Designing a nanobody against ApaG

The target is ApaG from Burkholderiales, annotated as a Co2+/Mg2+ efflux protein. Its sequence is: MTSARLVCSVQTRFLPEQSDPAQSRYAYAYTVSIENRGTLAAQLIARHWQIEEGGEPTQEVHGLGVVGQQPLLGPGESHEYTSWVQIGHPQGRMKGRFLFVSVEAEPFEVEVPAFELAFANMLH

The site lies mostly on beta strands, around target T82, S83 and W84, with neighboring loops supplying L15, Q18 and V67.

The starting binder is a 119-residue nanobody, numbered sequentially rather than by an antibody scheme: QVQLQESGGGLVQAGGSLRLSCAASGFIFSLATMGWYRQAPGKEREFVAAITSQDKTEYADSVKGRFTISRDNAKNTVYLQMNSLKPEDTAVYYCAAKLAGARGTTEYWGQGTQVTVSS

Backbone model:
């Protein structure tokens, strides 16, 4: 059975030089890894992020591609990129979806697991 | 606060060389695509060279083989080595940074440095 099966994972890093806590600006880098574990190639078309910060209502962001790219992932191929986000609270959370189109012209969405945006330096 | 500060411009005779530098601060340099653009009097600003966060380079056809872009992430600096300079290379050279974020791409520009190539 031919199918595209994209698996996403995310790692984050607080960015002190891009942040200004006195002005409520907290910046994070996030690295997304996408692997096609299926047997059908698919192209990433668009991203949809849901950004939650400090108990505020969820902010939604839609955009084409990732870092200006719409990678085509064949079977067993991976794409990794790093981007960044600024939030107005010390902690937040992101999750989202990627819109893909298979080489058989079928659109589908791939979930990105929720990941924490945490300014944490006191954990032992 | 983002800053891009170009240096290394000046007057040079045709066939000579210059090395431009652009020191960056206020953003994560290693995540940015860095580039050089130029604008001659009476002309539109044009692309010269770019280097991505993964060190992939791209050049305008008019400078291929003569110009080399490079970056030093430890010094937050991008360079443009310009060899075999021609009078047609005379322009103000601008450093640019493109930083892609969750909400879209932000562009930053320097103030420019003059390069003058005399025959």
């Amino acid at each position: 059975m031919t199918s595209a099966r994209l698996v996403c994972s995310v790692q984050t890093r607080f960015l002190p030089e891009q942040s200004d806590p006195a002005q409520s600006r907290y910046a994070y880098a996030y690295t997304v890894s996408i692997e096609n574990r299926g047997t059908l190639a698919a192209q990433l078309i668009a991203r949809h992020w849901q950004i939650e910060e400090g108990g505020e209502p969820t902010q939604e962001v839609h955009g084409l591609g990732v870092v200006g790219q719409q990678p085509l992932l064949g079977p067993g191929e991976s794409h990794e990129y790093t981007s960044w986000v600024q939030i107005g609270h010390p902690q937040g959370r992101m999750k989202g979806r990627f819109l893909f189109v298979s080489v058989e012209a079928e659109p589908f969405e791939v979930e990105v697991p929720a990941f924490e945006l945490a300014f944490a330096n006191m954990l032992h | 606060q983002v800053q891009l500060q170009e240096s290394g411009g000046g007057l040079v005779q045709a066939g000579g060389s210059l090395r431009l530098s652009c020191a960056a601060s206020g953003f994560i340099f290693s995540l940015a695509t860095m580039g050089w653009y130029r604008q001659a009097p009476g002309k539109e600003r044009e692309f010269v060279a770019a280097i991505t966060s993964q060190d992939k380079t791209e050049y305008a056809d008019s400078v291929k083989g003569r110009f080399t872009i490079s970056r030093d992430n430890a010094k937050n600096t991008v360079y443009l080595q310009m060899n075999s300079l021609k009078p047609e290379d005379t322009a103000v050279y601008y450093c640019a940074a493109k930083l892609a974020g969750a909400r879209g791409t932000t562009e930053y520009w320097g103030q420019g440095t003059q390069v003058t190539v005399s025959s």

All structures and binding effects here are predicted by computer, not measured in a laboratory. Each variant is made from, and compared with, the current lead, initially this starting design.

G101L puts leucine in the binder's CDR3, where glycine only grazes target Y30, R47, S83 and W84. What is the verdict on G101L? It is predicted to be highly detrimental, so glycine stays. No reliable bound structure emerges, but a bulky side chain may not fit this close to the target strand.

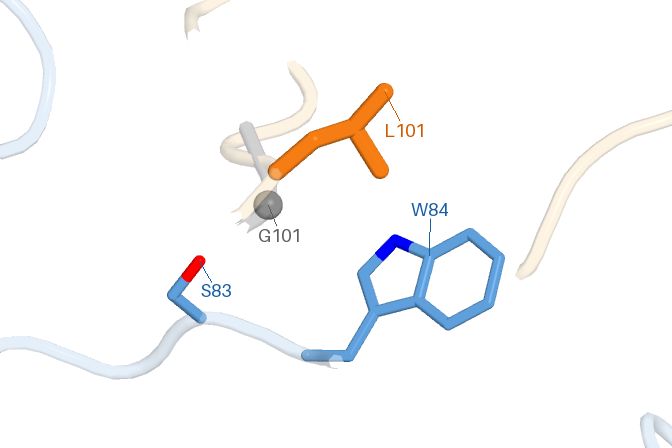
G101L near target S83 and W84, with the old residue gray, the new one orange and target residues blue. Only one of the repeated predictions is pictured each time, with dashes for its possible hydrogen bonds; the text counts only contacts that most of the models share.

A100H changes a CDR3 alanine that rests against target V67 and makes a backbone hydrogen bond to target S83. Would you keep this variant or drop it? Keep it; predicted binding improves, and it becomes the current lead. Histidine retains both contacts, while binder R103 gains a salt bridge with target E53 and packing against target Q59. The benefit may come partly from how the rest of the loop settles.

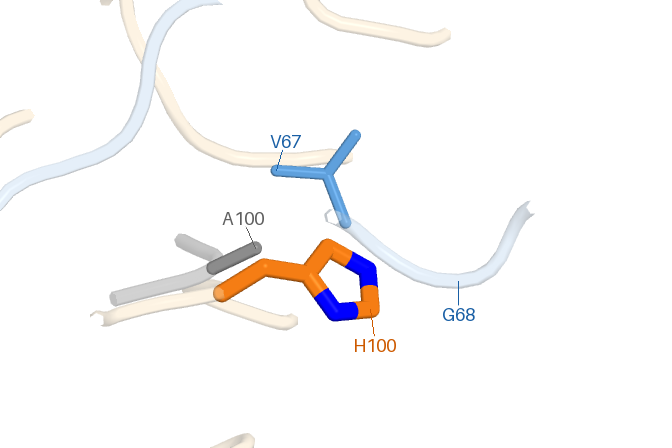
A100H beside target V67 and G68.

A102Q replaces a CDR3 alanine that touches target Y30 and V85 and hydrogen-bonds through its backbone to target R47 and W84. Would this be a stronger or a weaker candidate? Far weaker, the prediction says, and the lead stands. The complex cannot be modelled with confidence, though glutamine's polar amide plausibly suits these greasy neighbors poorly.

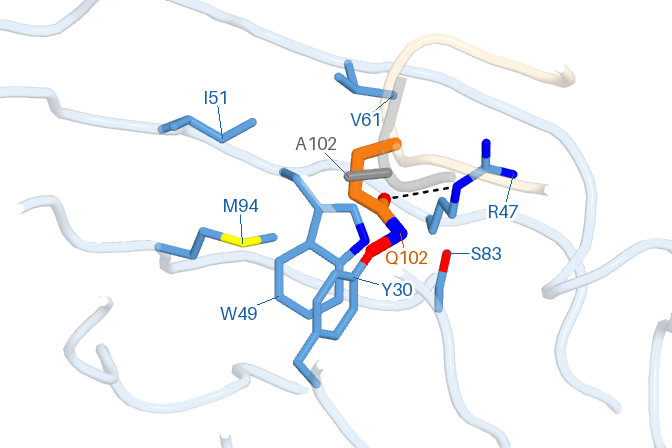
A102Q among target Y30, W49, I51, V61 and M94.

A102F swaps the same alanine, beside target Y30 and V85, for phenylalanine. What does this do to binding? Nothing notable; predicted binding holds steady, and alanine stays. The ring reaches a largely hydrophobic patch including target W49, I51, V61 and M94. Binder G101 and R103 gain hydrogen bonds, but R103 loses its salt bridge to target E53 and its packing against target I51 and Q59. The gains and losses may cancel.

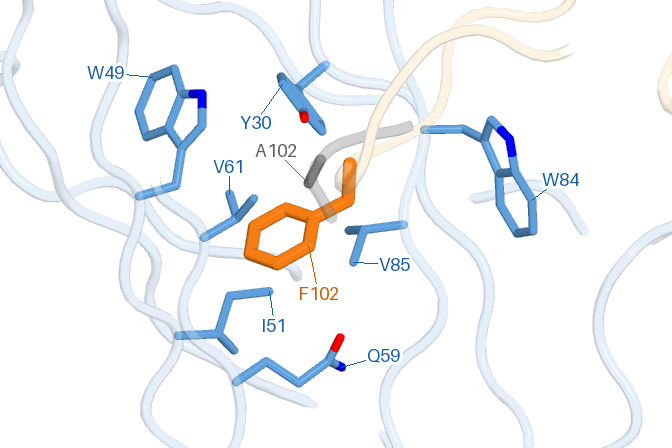
A102F among target Y30, W49, I51, V61 and V85.

A102H brings histidine to that alanine's place against target Y30 and V85. The verdict? It is computed to be very detrimental and is dropped. Histidine touches target Y30, I51 and V85 and hydrogen-bonds to target Q59, while binder R103 loses the same contacts as with phenylalanine. Taken together, the edits here suggest that a large side chain repays its disturbance only if it is hydrophobic.

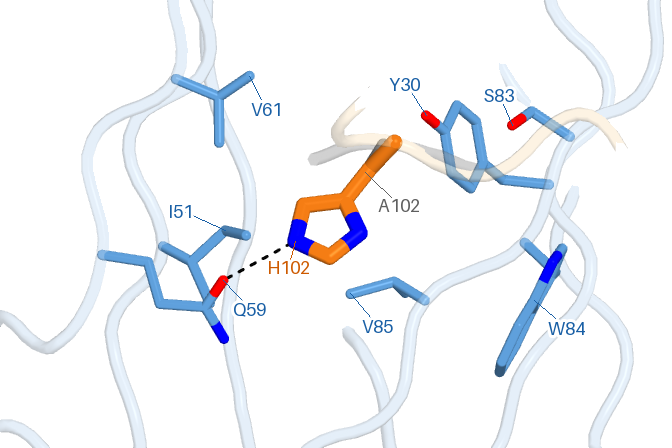
A102H among target Y30, I51, Q59 and V85.

S53Y alters a CDR2 serine that has no lasting contact with the target. Would you keep it or drop it? Keep it; modelled binding improves, and S53Y joins A100H in the current lead. Tyrosine hydrogen-bonds to the backbone of target T82, probably spanning a gap too wide for serine.

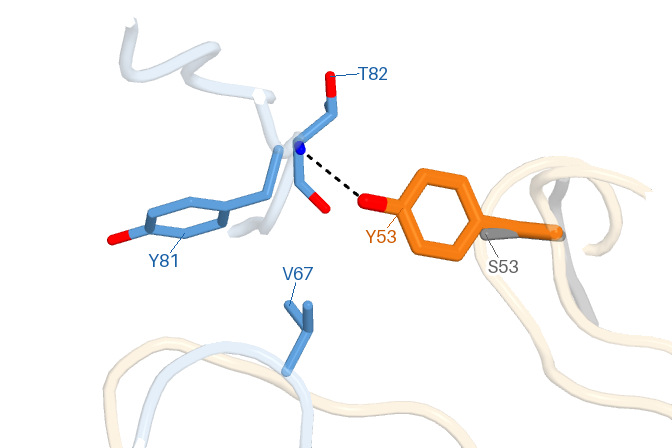
S53Y near target V67, Y81 and T82.

D55G removes a CDR2 aspartate that makes no consistent target contact. Is this candidate stronger or weaker? Neither; it seems equivalent in the prediction and is not carried forward. Glycine makes no consistent contact either, so this position probably contributes little.

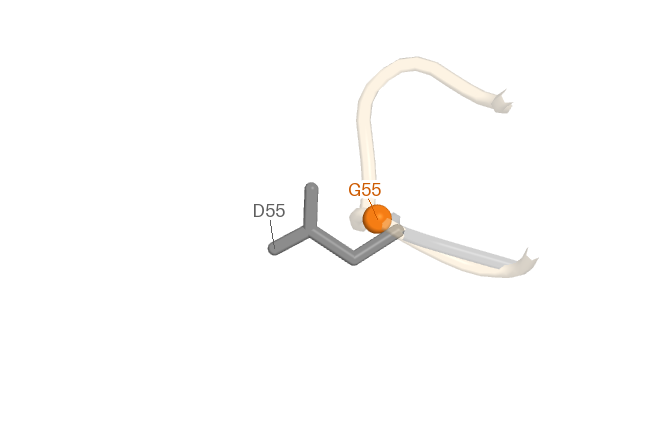
D55G, with no target residue close enough to draw.

G101Y replaces the CDR3 glycine, which in the current lead brushes target R47, S83 and W84. What does it do to binding? It greatly weakens predicted binding, so glycine remains. Tyrosine does lie against target W84, but making room for its ring likely strains the loop.

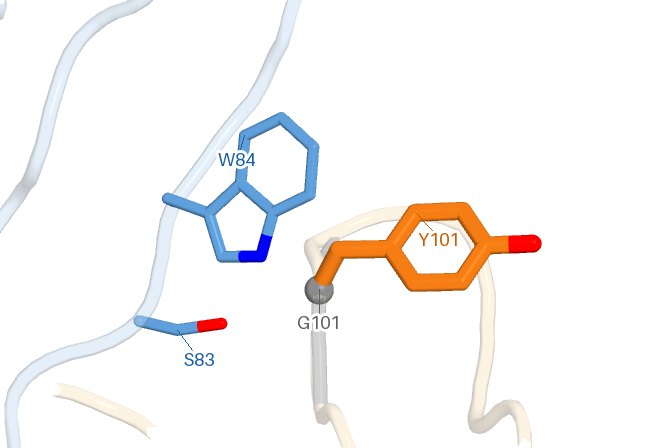
G101Y beside target S83 and W84.

L99F exchanges a CDR3 leucine resting on target W84 for phenylalanine. What is the verdict? Detrimental, by prediction, and the lead is unchanged. Phenylalanine rests on the same tryptophan, so the contacts do not explain the loss.

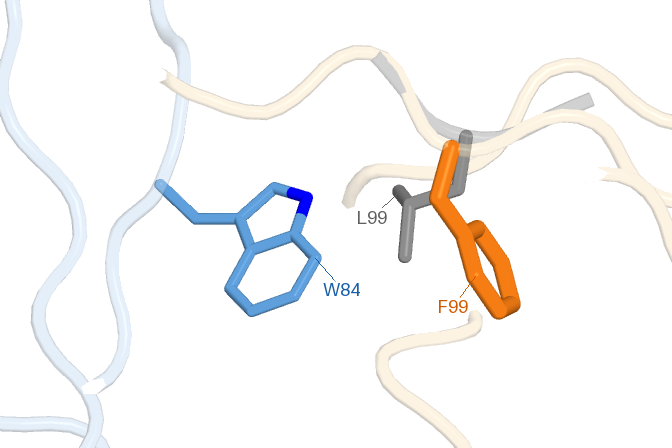
L99F beside target W84.

G101I places isoleucine where the binder's glycine skims target R47, S83 and W84. Would you keep it or drop it? Drop it; computed binding suffers badly. As with leucine, no dependable bound arrangement is found, which again suggests crowding.

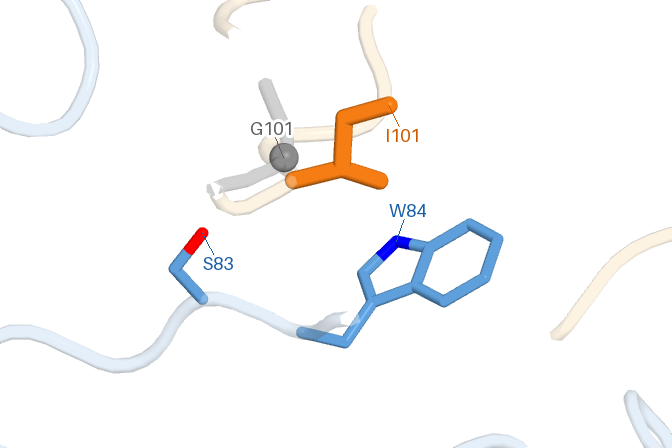
G101I near target S83 and W84.

Y53H replaces the CDR2 tyrosine that hydrogen-bonds to the backbone of target T82. Would this candidate be stronger or weaker? It is expected to be much weaker, so tyrosine stays. Histidine loses the bond and only brushes target V67. Like serine, it is probably too short to reach the strand.

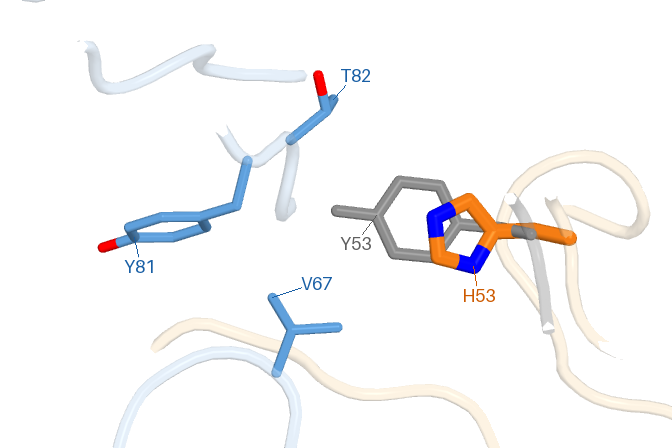
Y53H near target V67, Y81 and T82.

L99D substitutes aspartate for the CDR3 leucine lying against target W84. What does this do to binding? It strengthens predicted binding, and L99D enters the current lead. Aspartate still touches W84 and adds a hydrogen bond to it, as does the backbone of binder H100. Tryptophan can donate a hydrogen bond as well as offer a greasy face, which may explain why an acceptor outperforms leucine and phenylalanine.

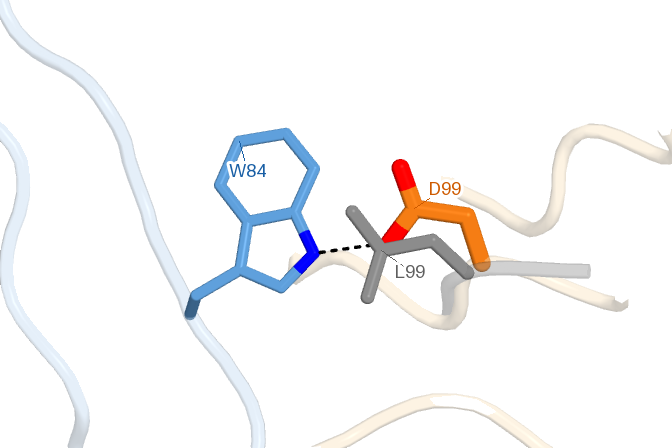
L99D beside target W84.

L31N changes a CDR1 leucine that now sits against target T82 and W84. The verdict on L31N? It is predicted to be severely detrimental, and leucine stays. Asparagine touches T82 and hydrogen-bonds to its backbone but loses W84. The new bond apparently cannot replace hydrophobic contact with the tryptophan.

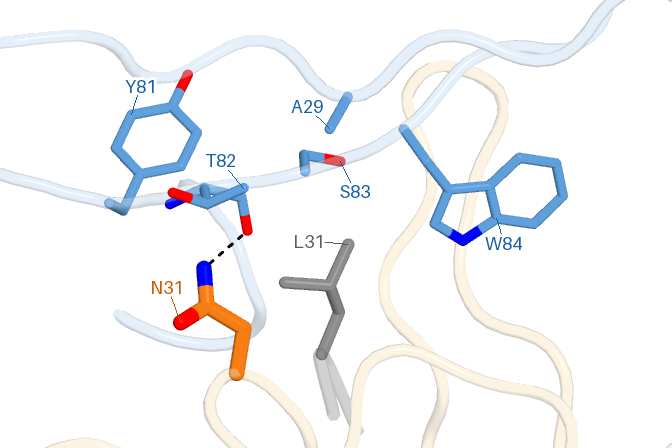
L31N among target A29, Y81, T82, S83 and W84.

G101S gives a serine side chain to the CDR3 position that lightly touches target R47, S83 and W84. Would you keep it or drop it? Either way; predicted binding hardly shifts, and the lead retains glycine. Serine nestles against W84, presumably small enough to fit where leucine, isoleucine and tyrosine struggle.

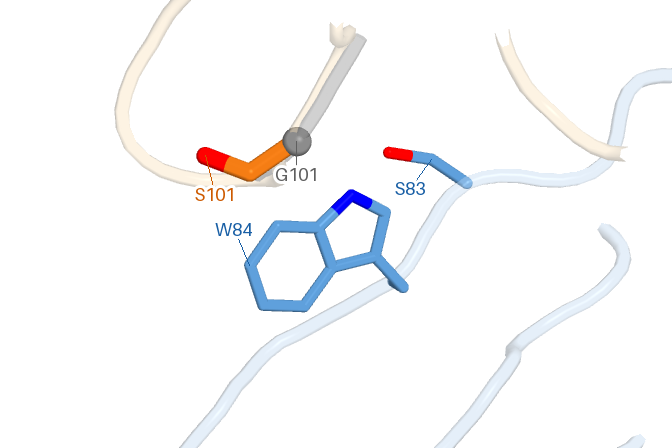
G101S beside target S83 and W84.

I28M replaces a CDR1 isoleucine that now contacts target Q18 and W84. Is this a stronger or a weaker candidate? Neither; it is modelled as about equivalent, so isoleucine stays. Methionine keeps both contacts and adds target L15, while binder L31 picks up target S83. The extra packing seems to be worth little.

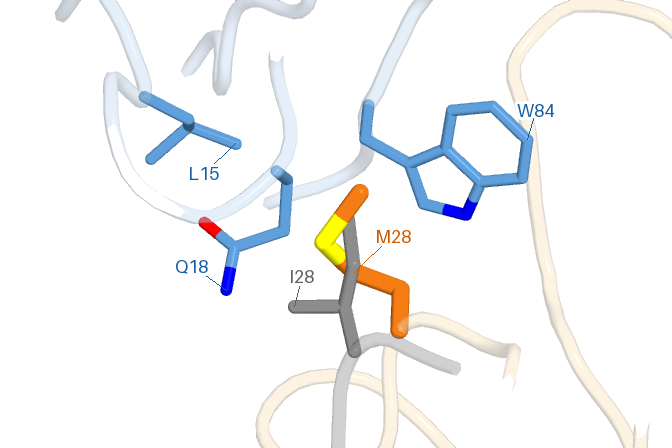
I28M near target L15, Q18 and W84.

The best design overall carries S53Y, L99D and A100H. It is predicted to bind far better than the start, with a confidently modelled interface. Its sequence is: QVQLQESGGGLVQAGGSLRLSCAASGFIFSLATMGWYRQAPGKEREFVAAITYQDKTEYADSVKGRFTISRDNAKNTVYLQMNSLKPEDTAVYYCAAKDHGARGTTEYWGQGTQVTVSS

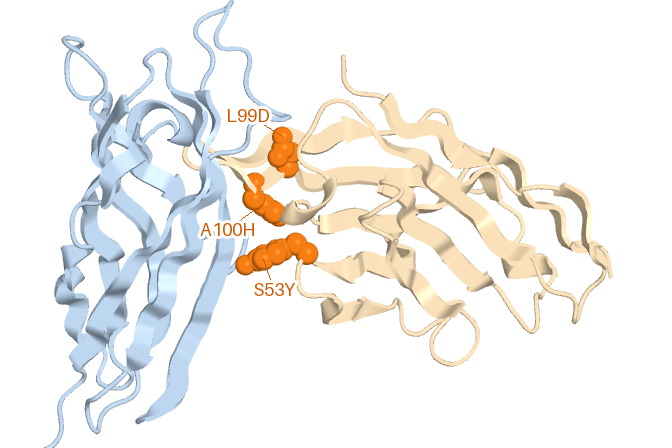
The final complex, with the target pale blue, the binder pale orange and side chains that differ from the start as orange spheres.

The predictions favor a binder that hydrogen-bonds along the target strand from E80 to Q86 and surrounds target W84. Around that tryptophan, they prefer aspartate at binder position 99 and hydrophobic leucine at 31, with either isoleucine or methionine at 28. They also favor tyrosine at binder 53, reaching the backbone of target T82, and histidine at binder 100, against target V67. Binder Q54 and R103 bond to the backbones of target E80 and Q86 respectively, though no variant tests them.

Binder 101 does best small, as glycine or serine. Alanine suffices at binder 102, where the backbone makes the hydrogen bonds and phenylalanine brings no net gain. In the binder, the predictions argue against bulk at 101, glutamine or histidine at 102, phenylalanine at 99, shorter side chains at 53 and polar asparagine at 31.